A nanobody against the addiction module toxin RelE

A tyrosine on a strand near the amino terminus lay at the centre of the site studied here, with two helices alongside it. The target was the addiction module toxin RelE from Bacteroidota, and the binder a nanobody of 126 residues. All structures and binding outcomes described here were computed rather than measured.

Target sequence: MSFNINYTPFFEKEFKKLYKKHRSLKDDLNKLINQLAENPQAGESIGNDCYKIRMSISSKGKGKSGGARIITHVKFVNEKVFLVSIYDKSDISTIAEEQILIRLQNIK

Starting nanobody: EVQLVESGGGVVQPGGSLRLSCAASGFTSSIRTMYWYRQAAGIERELIASISLLGLTLYVDSVKGRFTISRDNSENTMYLQMNSLRAEDTGLYYCAKSKDPYGSSINLRNKGNLVWGQGTLVTVSS

Co-folded model of the target and the binder:
Amino acid sequence: MSFNINYTPFFEKEFKKLYKKHRSLKDDLNKLINQLAENPQAGESIGNDCYKIRMSISSKGKGKSGGARIITHVKFVNEKVFLVSIYDKSDISTIAEEQILIRLQNIK
Amino acid sequence: EVQLVESGGGVVQPGGSLRLSCAASGFTSSIRTMYWYRQAAGIERELIASISLLGLTLYVDSVKGRFTISRDNSENTMYLQMNSLRAEDTGLYYCAKSKDPYGSSINLRNKGNLVWGQGTLVTVSS
């Protein structure tokens, strides 16, 4: 593994809420974390060294519902990826940029 | 403030199994991600597995499929189930936690910010 994977208190709170609804979420995220350690820039760039990654929620079944979205922030010099936000696409379409910027202030 | 005590080490033949425990005491509410490290003779301590407060786990390639990390938050105890042990698994096994009560690194490479246990010896030999 080349990059350290971290998460913020904001991400932790959101993850706990979603995990209550989706029991597969822990296993789903573990798979993504292994991928991120080798490919820190995975997903769609959204500025500020942040990326939006799509992640299936395995326990949701095979319907047309969107899966989860994860917002990451990459600190290349420190070889770190921070998990900033996780949300269910069926609950909200996206997280506001202002909210992302607030969360980045706690990452040094 | 937090003390970590490992147990469960011993001598085992190749192919055998051991279960290590790490009991935490003191200010255990500050414990977030916990780690297992090992140190073979003449080598720096290496991370082998981690488990976050959320139950997110990471393993290094050399132990994937053979080792399982788990934790019991109500008992403030972390475990490492080691199966299919090999000679190269011989070493001192340390549990560790981050000194940062708010940071949650899953695969921390910087050892300077860790609180360490005393270590438990695992010897895999015939």

Residues were numbered sequentially along each chain, not by an antibody scheme. In the starting model, the binder's CDR3 ran along the target strand from Asn4 to Tyr7, CDR2 set three leucines against Tyr7 and the helices, and Arg32 of CDR1 formed a salt bridge with target Glu12. Each candidate was made from, and compared with, the best design so far, called the template.

The first candidate combined L54G, S104T and I106P and was predicted to be a poorer binder. In the template, Leu54 lay against target Tyr7, Glu12, Phe15 and Lys16, Ser104 touched Tyr7, and Ile106 paired its backbone with that of Ile5. The candidate could not be placed reliably. Proline lacks an amide hydrogen and may have disturbed the pairing, but the three changes could not be separated.

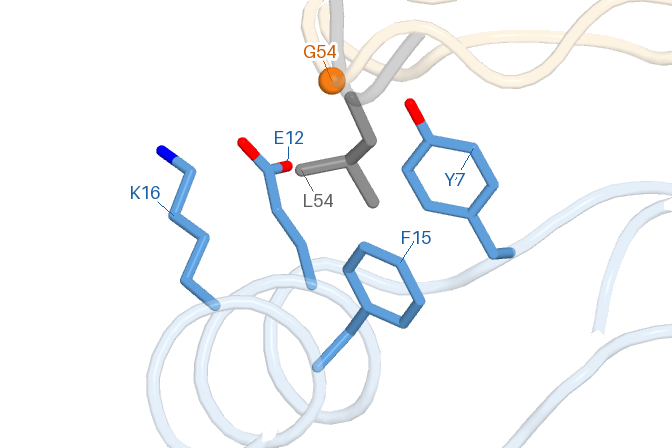
L54G laid onto the template's pose, with the old side chain in gray, the new residue in orange and target Tyr7, Glu12, Phe15 and Lys16 in blue. Dashes in these pictures mark polar contacts in a single prediction; some don't hold up in repeat predictions, and the text doesn't count them.

After I106V, predicted binding remained comparable. Valine, one carbon shorter, kept the backbone hydrogen bond to target Ile5 and the packing against Ile5 and Ile33, although binder Leu56 lost touch with Ile33. The extra carbon appeared dispensable, and the template was retained.

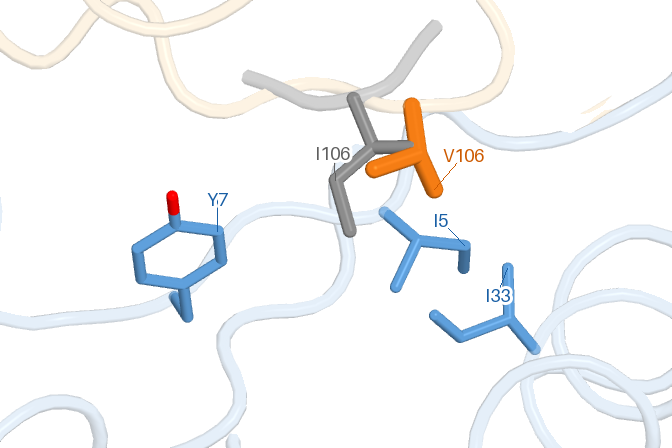
I106V with target Ile5, Tyr7 and Ile33.

Together, R32Y, L54W and L56D were expected to render the binder far less potent. Binder Arg32 had paired with target Glu12, while Leu54 and Leu56 had covered a largely nonpolar surface including target Tyr7, Phe15, Leu29 and Ile33. No dependable complex emerged. The lost positive charge, the bulky indole and a carboxylate facing hydrophobic residues were all plausible causes.

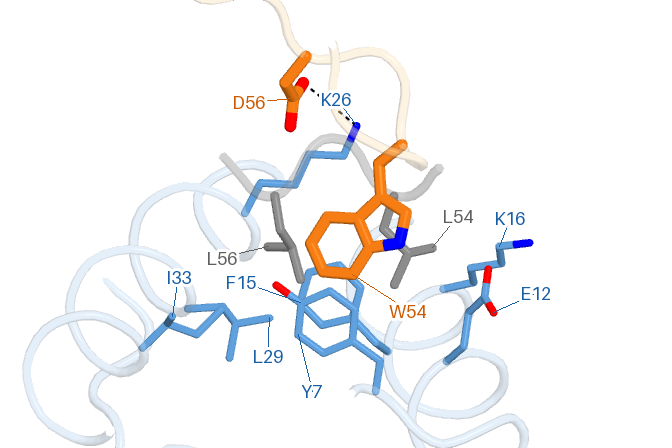
L54W and L56D with target Tyr7, Glu12, Phe15, Leu29 and Ile33.

The candidate carrying L54W, L58T and S104V probably bound worse, according to the calculation. Its position on the target was uncertain. Tryptophan may have crowded the helix that binder Leu54 had touched, and threonine offered target Ile33 less nonpolar surface than Leu58 had. A cost from valine beside target Tyr7 could not be excluded.

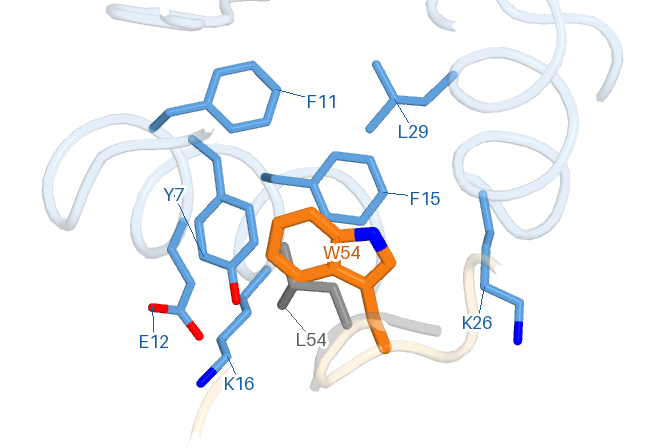
L54W among target Tyr7, Phe11, Glu12, Phe15 and Lys16.

The predicted effect of L58Y on affinity was strongly beneficial, and this candidate became the template. Binder Leu58 had rested on target Ile33, whereas the tyrosine only grazed Ser2, Asn34, Ala37 and Glu38. Elsewhere, binder Ser105 and Asn107 gained hydrogen bonds to target Asn4, and Arg109 lost its salt bridge to target Glu79. The ring's own light contacts hardly explained so large a gain, which may have come partly from better seating of CDR3.

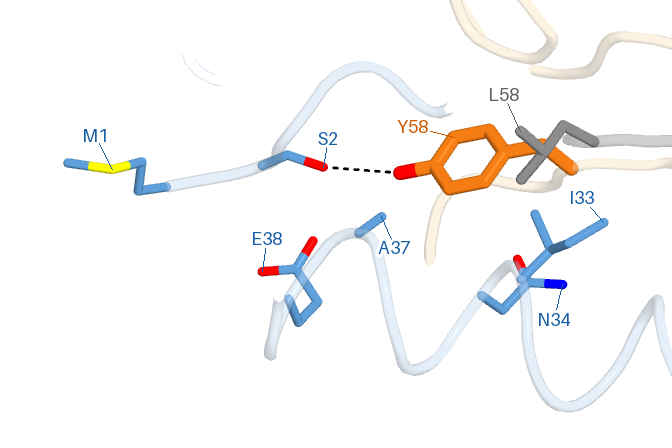
L58Y with target Ser2, Ile33, Asn34, Ala37 and Glu38.

Against this template, L108P was predicted to give a far poorer binder. Leucine and proline alike only brushed target Asn4. Binder Leu56 lost its contact with target Ile33, but others appeared, including binder Tyr102 against target Pro9 and the restored bridge from Arg109 to target Glu79. The contacts did not account for the result, though proline may have strained CDR3.

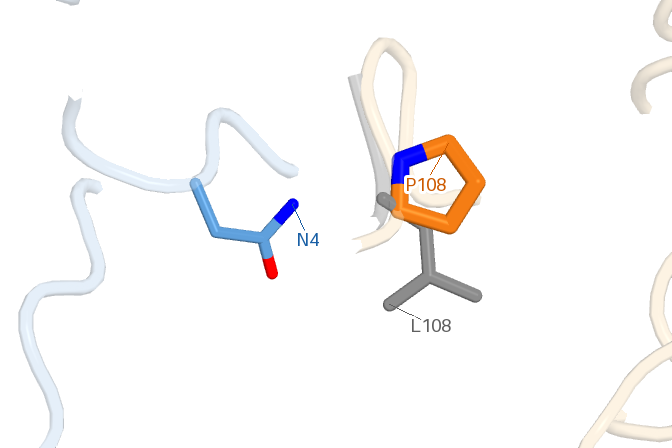
L108P beside target Asn4.

After L54G, S104T and I106A, modelled binding improved greatly, and all three changes were carried forward. Glycine gave up most of the packing of binder Leu54, barely reaching target Glu12 and Lys16. Binder Thr104 kept the packing and the hydrogen bonds to the backbone of target Tyr7 that serine had made in the template, while Ala106 stayed paired with target Ile5 and against Tyr7 but no longer reached Ile33.

The binder also shifted on the target. Its Ser52 gained a hydrogen bond to target Glu12, its Gly55 backbone gained one to Lys26, and its Leu56 left Leu29 and Ile33 for Phe11, while its Arg32 lost the salt bridge. Smaller side chains may have let the loops settle differently, although no single change could be credited. The first candidate had shared two of these changes, which cast suspicion on its proline, but it had also lacked Tyr58.

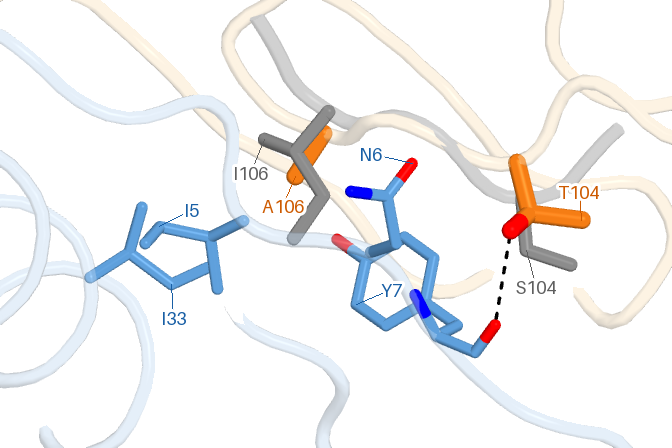
I106A and S104T with target Ile5, Asn6, Tyr7 and Ile33.

The reversion T104S was expected to leave the binder about equally potent. Serine preserved the hydrogen bonds to the backbone of target Tyr7 but lost the packing against that residue. The threonine methyl group thus seemed to matter little, and the template kept Thr104.

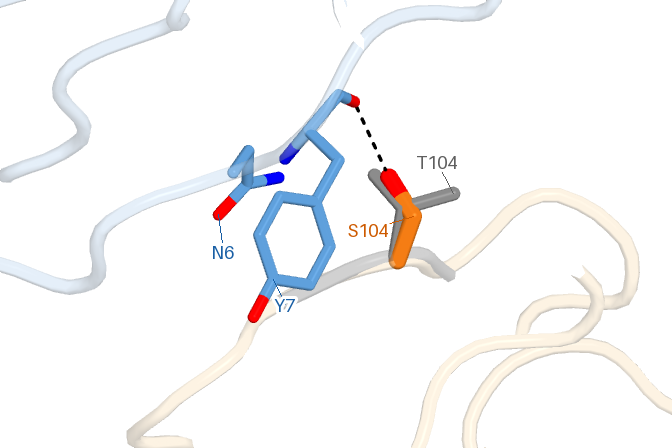
T104S with target Asn6 and Tyr7.

The candidate with Y58H, Y59T and L108V was computed to bind far worse. In the template, Tyr58 now lay along target Asn30, Ile33 and Asn34 and hydrogen-bonded to Asn34. Histidine kept Ile33 and bonded to Asn30 instead. Binder Thr59 retained the backbone bond to target Asn30, and Val108 still brushed Asn4, but framework Lys64 lost target Asp27 and Asn30, and binder Asn107 lost Ile33. Thinner coverage of this helix was one likely cause, though the change at 108 may also have contributed.

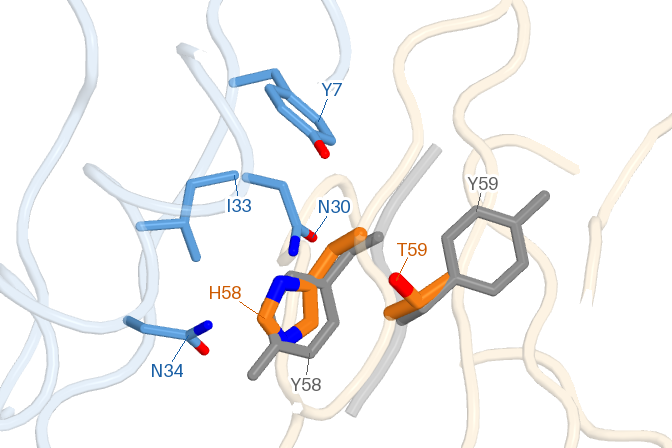
Y58H and Y59T with target Tyr7, Asn30, Ile33 and Asn34.

The expected effect of N107Y on affinity was severely detrimental. Binder Asn107 had hydrogen-bonded to the backbone of target Phe3 and Ile5 while fitting against Asn4, Ile5 and Ile33. With tyrosine, no trustworthy arrangement was found. A small amide can both donate to and accept from a strand edge, a role that a large ring probably could not fill.

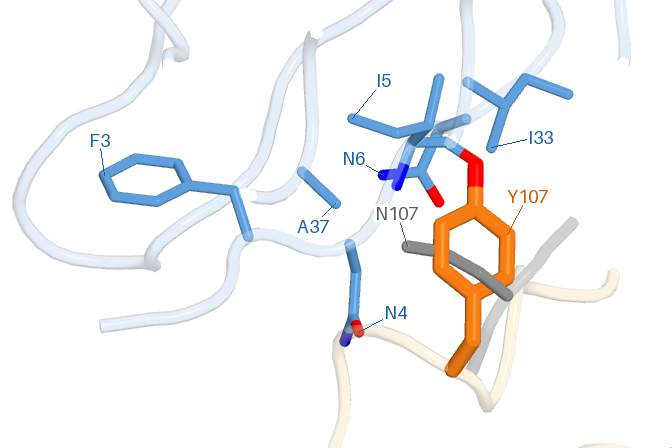
N107Y laid onto the template's pose, near target Phe3, Asn4, Ile5 and Ile33.

R109W was predicted to leave the nanobody a much poorer binder. Its Arg109 had lain against target Ser2, hydrogen-bonding to it and, through the backbone, to Asn4. The candidate had no well-defined pose. A rigid indole presumably could not reproduce the flexible, polar reach of arginine.

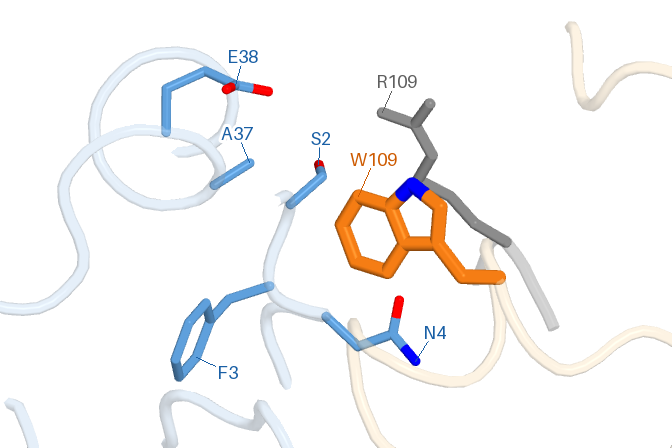
R109W laid onto the template's pose, near target Ser2, Phe3, Asn4 and Glu38.

After T33A, Y58A and N107I, computed binding deteriorated sharply, and the complex could not be modelled with confidence. Binder Thr33 had scarcely touched target Tyr7, whereas Tyr58 had covered the helix around target Ile33 and Asn107 had bonded to the strand. Losing the ring and the amide seemed the likelier causes, although their shares were unresolved.

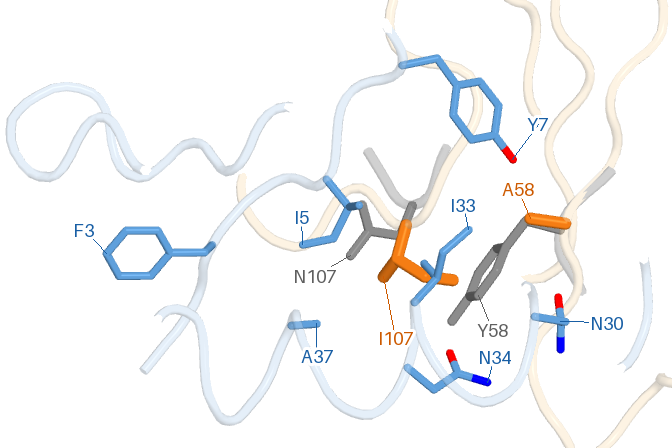
N107I and Y58A with target Phe3, Ile5, Asn30, Ile33 and Asn34.

T104I was expected to render the binder far less potent, and gave no reliable pose. Binder Thr104 had bonded to the backbone of target Tyr7 through both its main chain and its side chain. Since serine had been tolerated, the loss of the hydroxyl, the added bulk, or both probably lay behind the result.

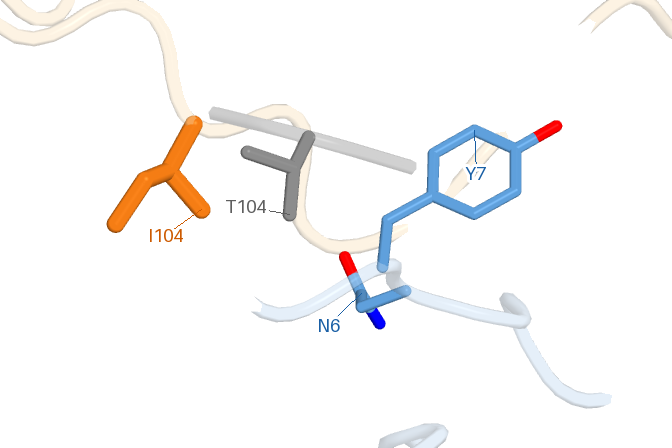
T104I laid onto the template's pose, beside target Asn6 and Tyr7.

The S52P candidate bound far worse in the prediction. Binder Ser52 had touched target Tyr7 and hydrogen-bonded to Glu12, and no convincing complex was obtained without it. Proline has no hydroxyl to offer the carboxylate and may also have distorted CDR2.

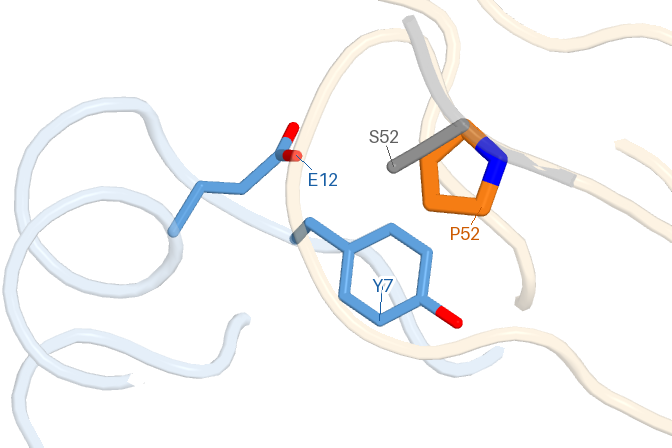
S52P laid onto the template's pose, beside target Tyr7 and Glu12.

The modelled effect of Y58L, Y59Q and S105Q on affinity was strongly detrimental, and the candidate's placement was unresolved. Binder Tyr59 and Ser105 had used their backbones to bond to target Asn30 and Asn6, which glutamine could in principle also do. Returning position 58 to leucine removed the ring along target Asn30, Ile33 and Asn34 and undid an earlier gain, making it a plausible but unisolated cause.

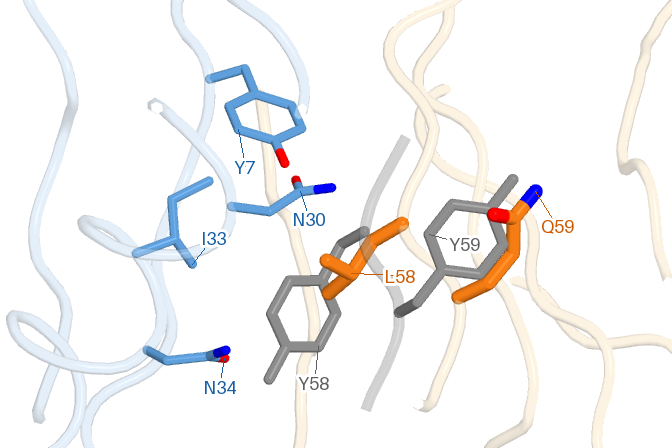
Y58L and Y59Q with target Tyr7, Asn30, Ile33 and Asn34.

Against the template, A106N was predicted to yield a far poorer binder. Its Ala106 had paired with the backbone of target Ile5 and rested on Tyr7, but the new contacts could not be established. Isoleucine, valine and alanine had all been accommodated, which suggested that a polar amide suited this nonpolar spot badly. Space may also have been tighter since the binder shifted.

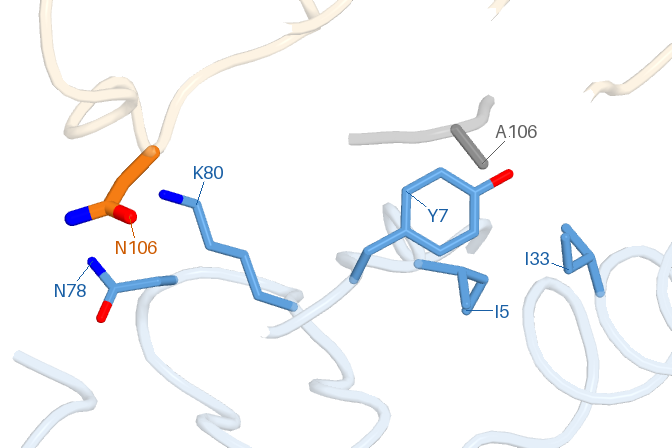
A106N laid onto the template's pose, among target Ile5, Tyr7, Ile33, Asn78 and Lys80.

After L108Y, predicted binding deteriorated greatly. Leucine had only skimmed target Asn4, and tyrosine made no persistent contact. Binder Asp100 gained a salt bridge to target Lys80, but in CDR2, Gly55 lost its bond to target Lys26, Leu56 its packing on Phe11, and Tyr58 its packing on Asn34. The effect therefore seemed indirect, perhaps arising from the way Leu108 supported the binder's loops.

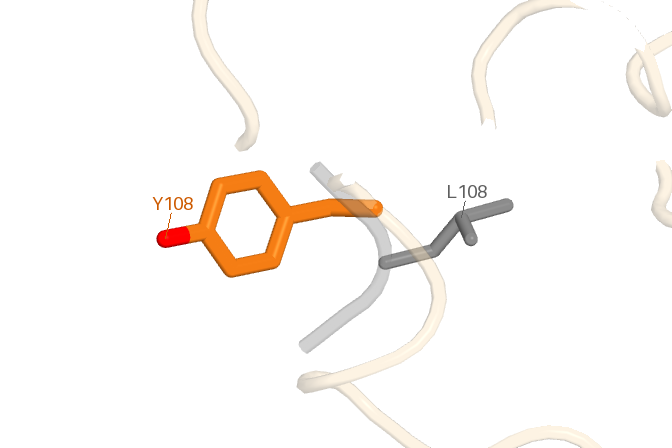
L108Y, with the template laid onto the new pose and no target residue near enough to be drawn.

L56F, L108T and R109D together were expected to render the binder much less potent. Binder Phe56 kept the contacts of leucine with target Tyr7, Phe11, Glu12 and Phe15 and added Leu29, while Thr108 still grazed Asn4. Aspartate, however, lost the hold of Arg109 on target Ser2 and Asn4. The hydrogen bonds from binder Ser52 and Gly55 also disappeared, as did the packing of Thr104. Single changes at 108 and 109 had already been costly, so phenylalanine itself could not be judged.

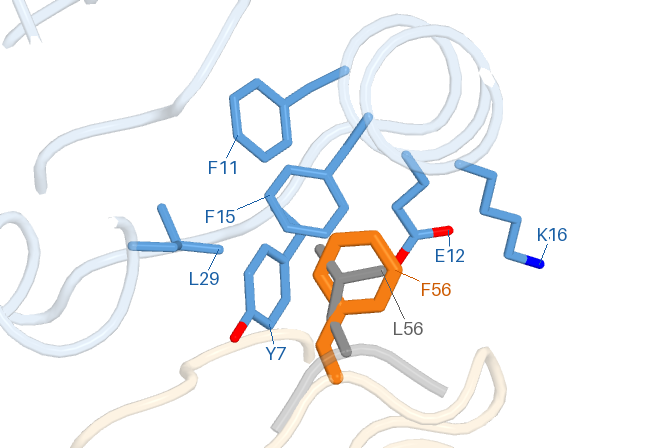
L56F with target Tyr7, Phe11, Glu12, Phe15 and Leu29.

The best design overall was the seventh candidate, which carried L54G, L58Y, S104T and I106A. It was predicted to bind far better than the starting nanobody, and its interface was modelled with confidence.

Final sequence: EVQLVESGGGVVQPGGSLRLSCAASGFTSSIRTMYWYRQAAGIERELIASISLGGLTYYVDSVKGRFTISRDNSENTMYLQMNSLRAEDTGLYYCAKSKDPYGTSANLRNKGNLVWGQGTLVTVSS

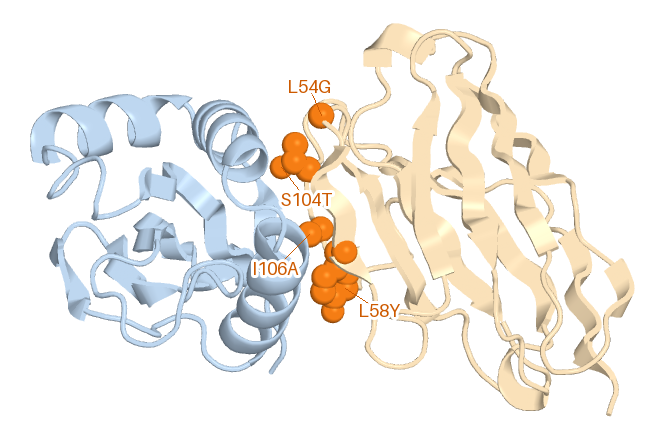
The whole final complex, with the target in pale blue, the binder in pale orange and the side chains that differ from the start as orange spheres.

Taken together, the predictions favoured a binder whose CDR3 paired with the backbone of the target strand at Ile5 and Tyr7. This called for a small hydroxyl residue at binder position 104, a nonpolar one at 106 (alanine in the best design), asparagine at 107 to bond to the strand edge, and arginine at 109 to reach target Ser2. Binder Leu108 was best left alone despite its slight contact.

Against the helices, the predictions favoured tyrosine at binder position 58, the only change to give a gain by itself. The preferred model also had Ser52 bonding to target Glu12, Leu56 against target Tyr7, Phe11 and Phe15, and framework Lys64 pairing with target Asp27. Glycine at 54 was favoured only in company with Ala106. Disfavoured were prolines in the binding loops, bulky side chains at 104 and 107, aromatic ones at 108 and 109, and an amide at 106, as was every combination that removed Tyr58, put tryptophan at 54, or placed a negative charge at 56 or 109.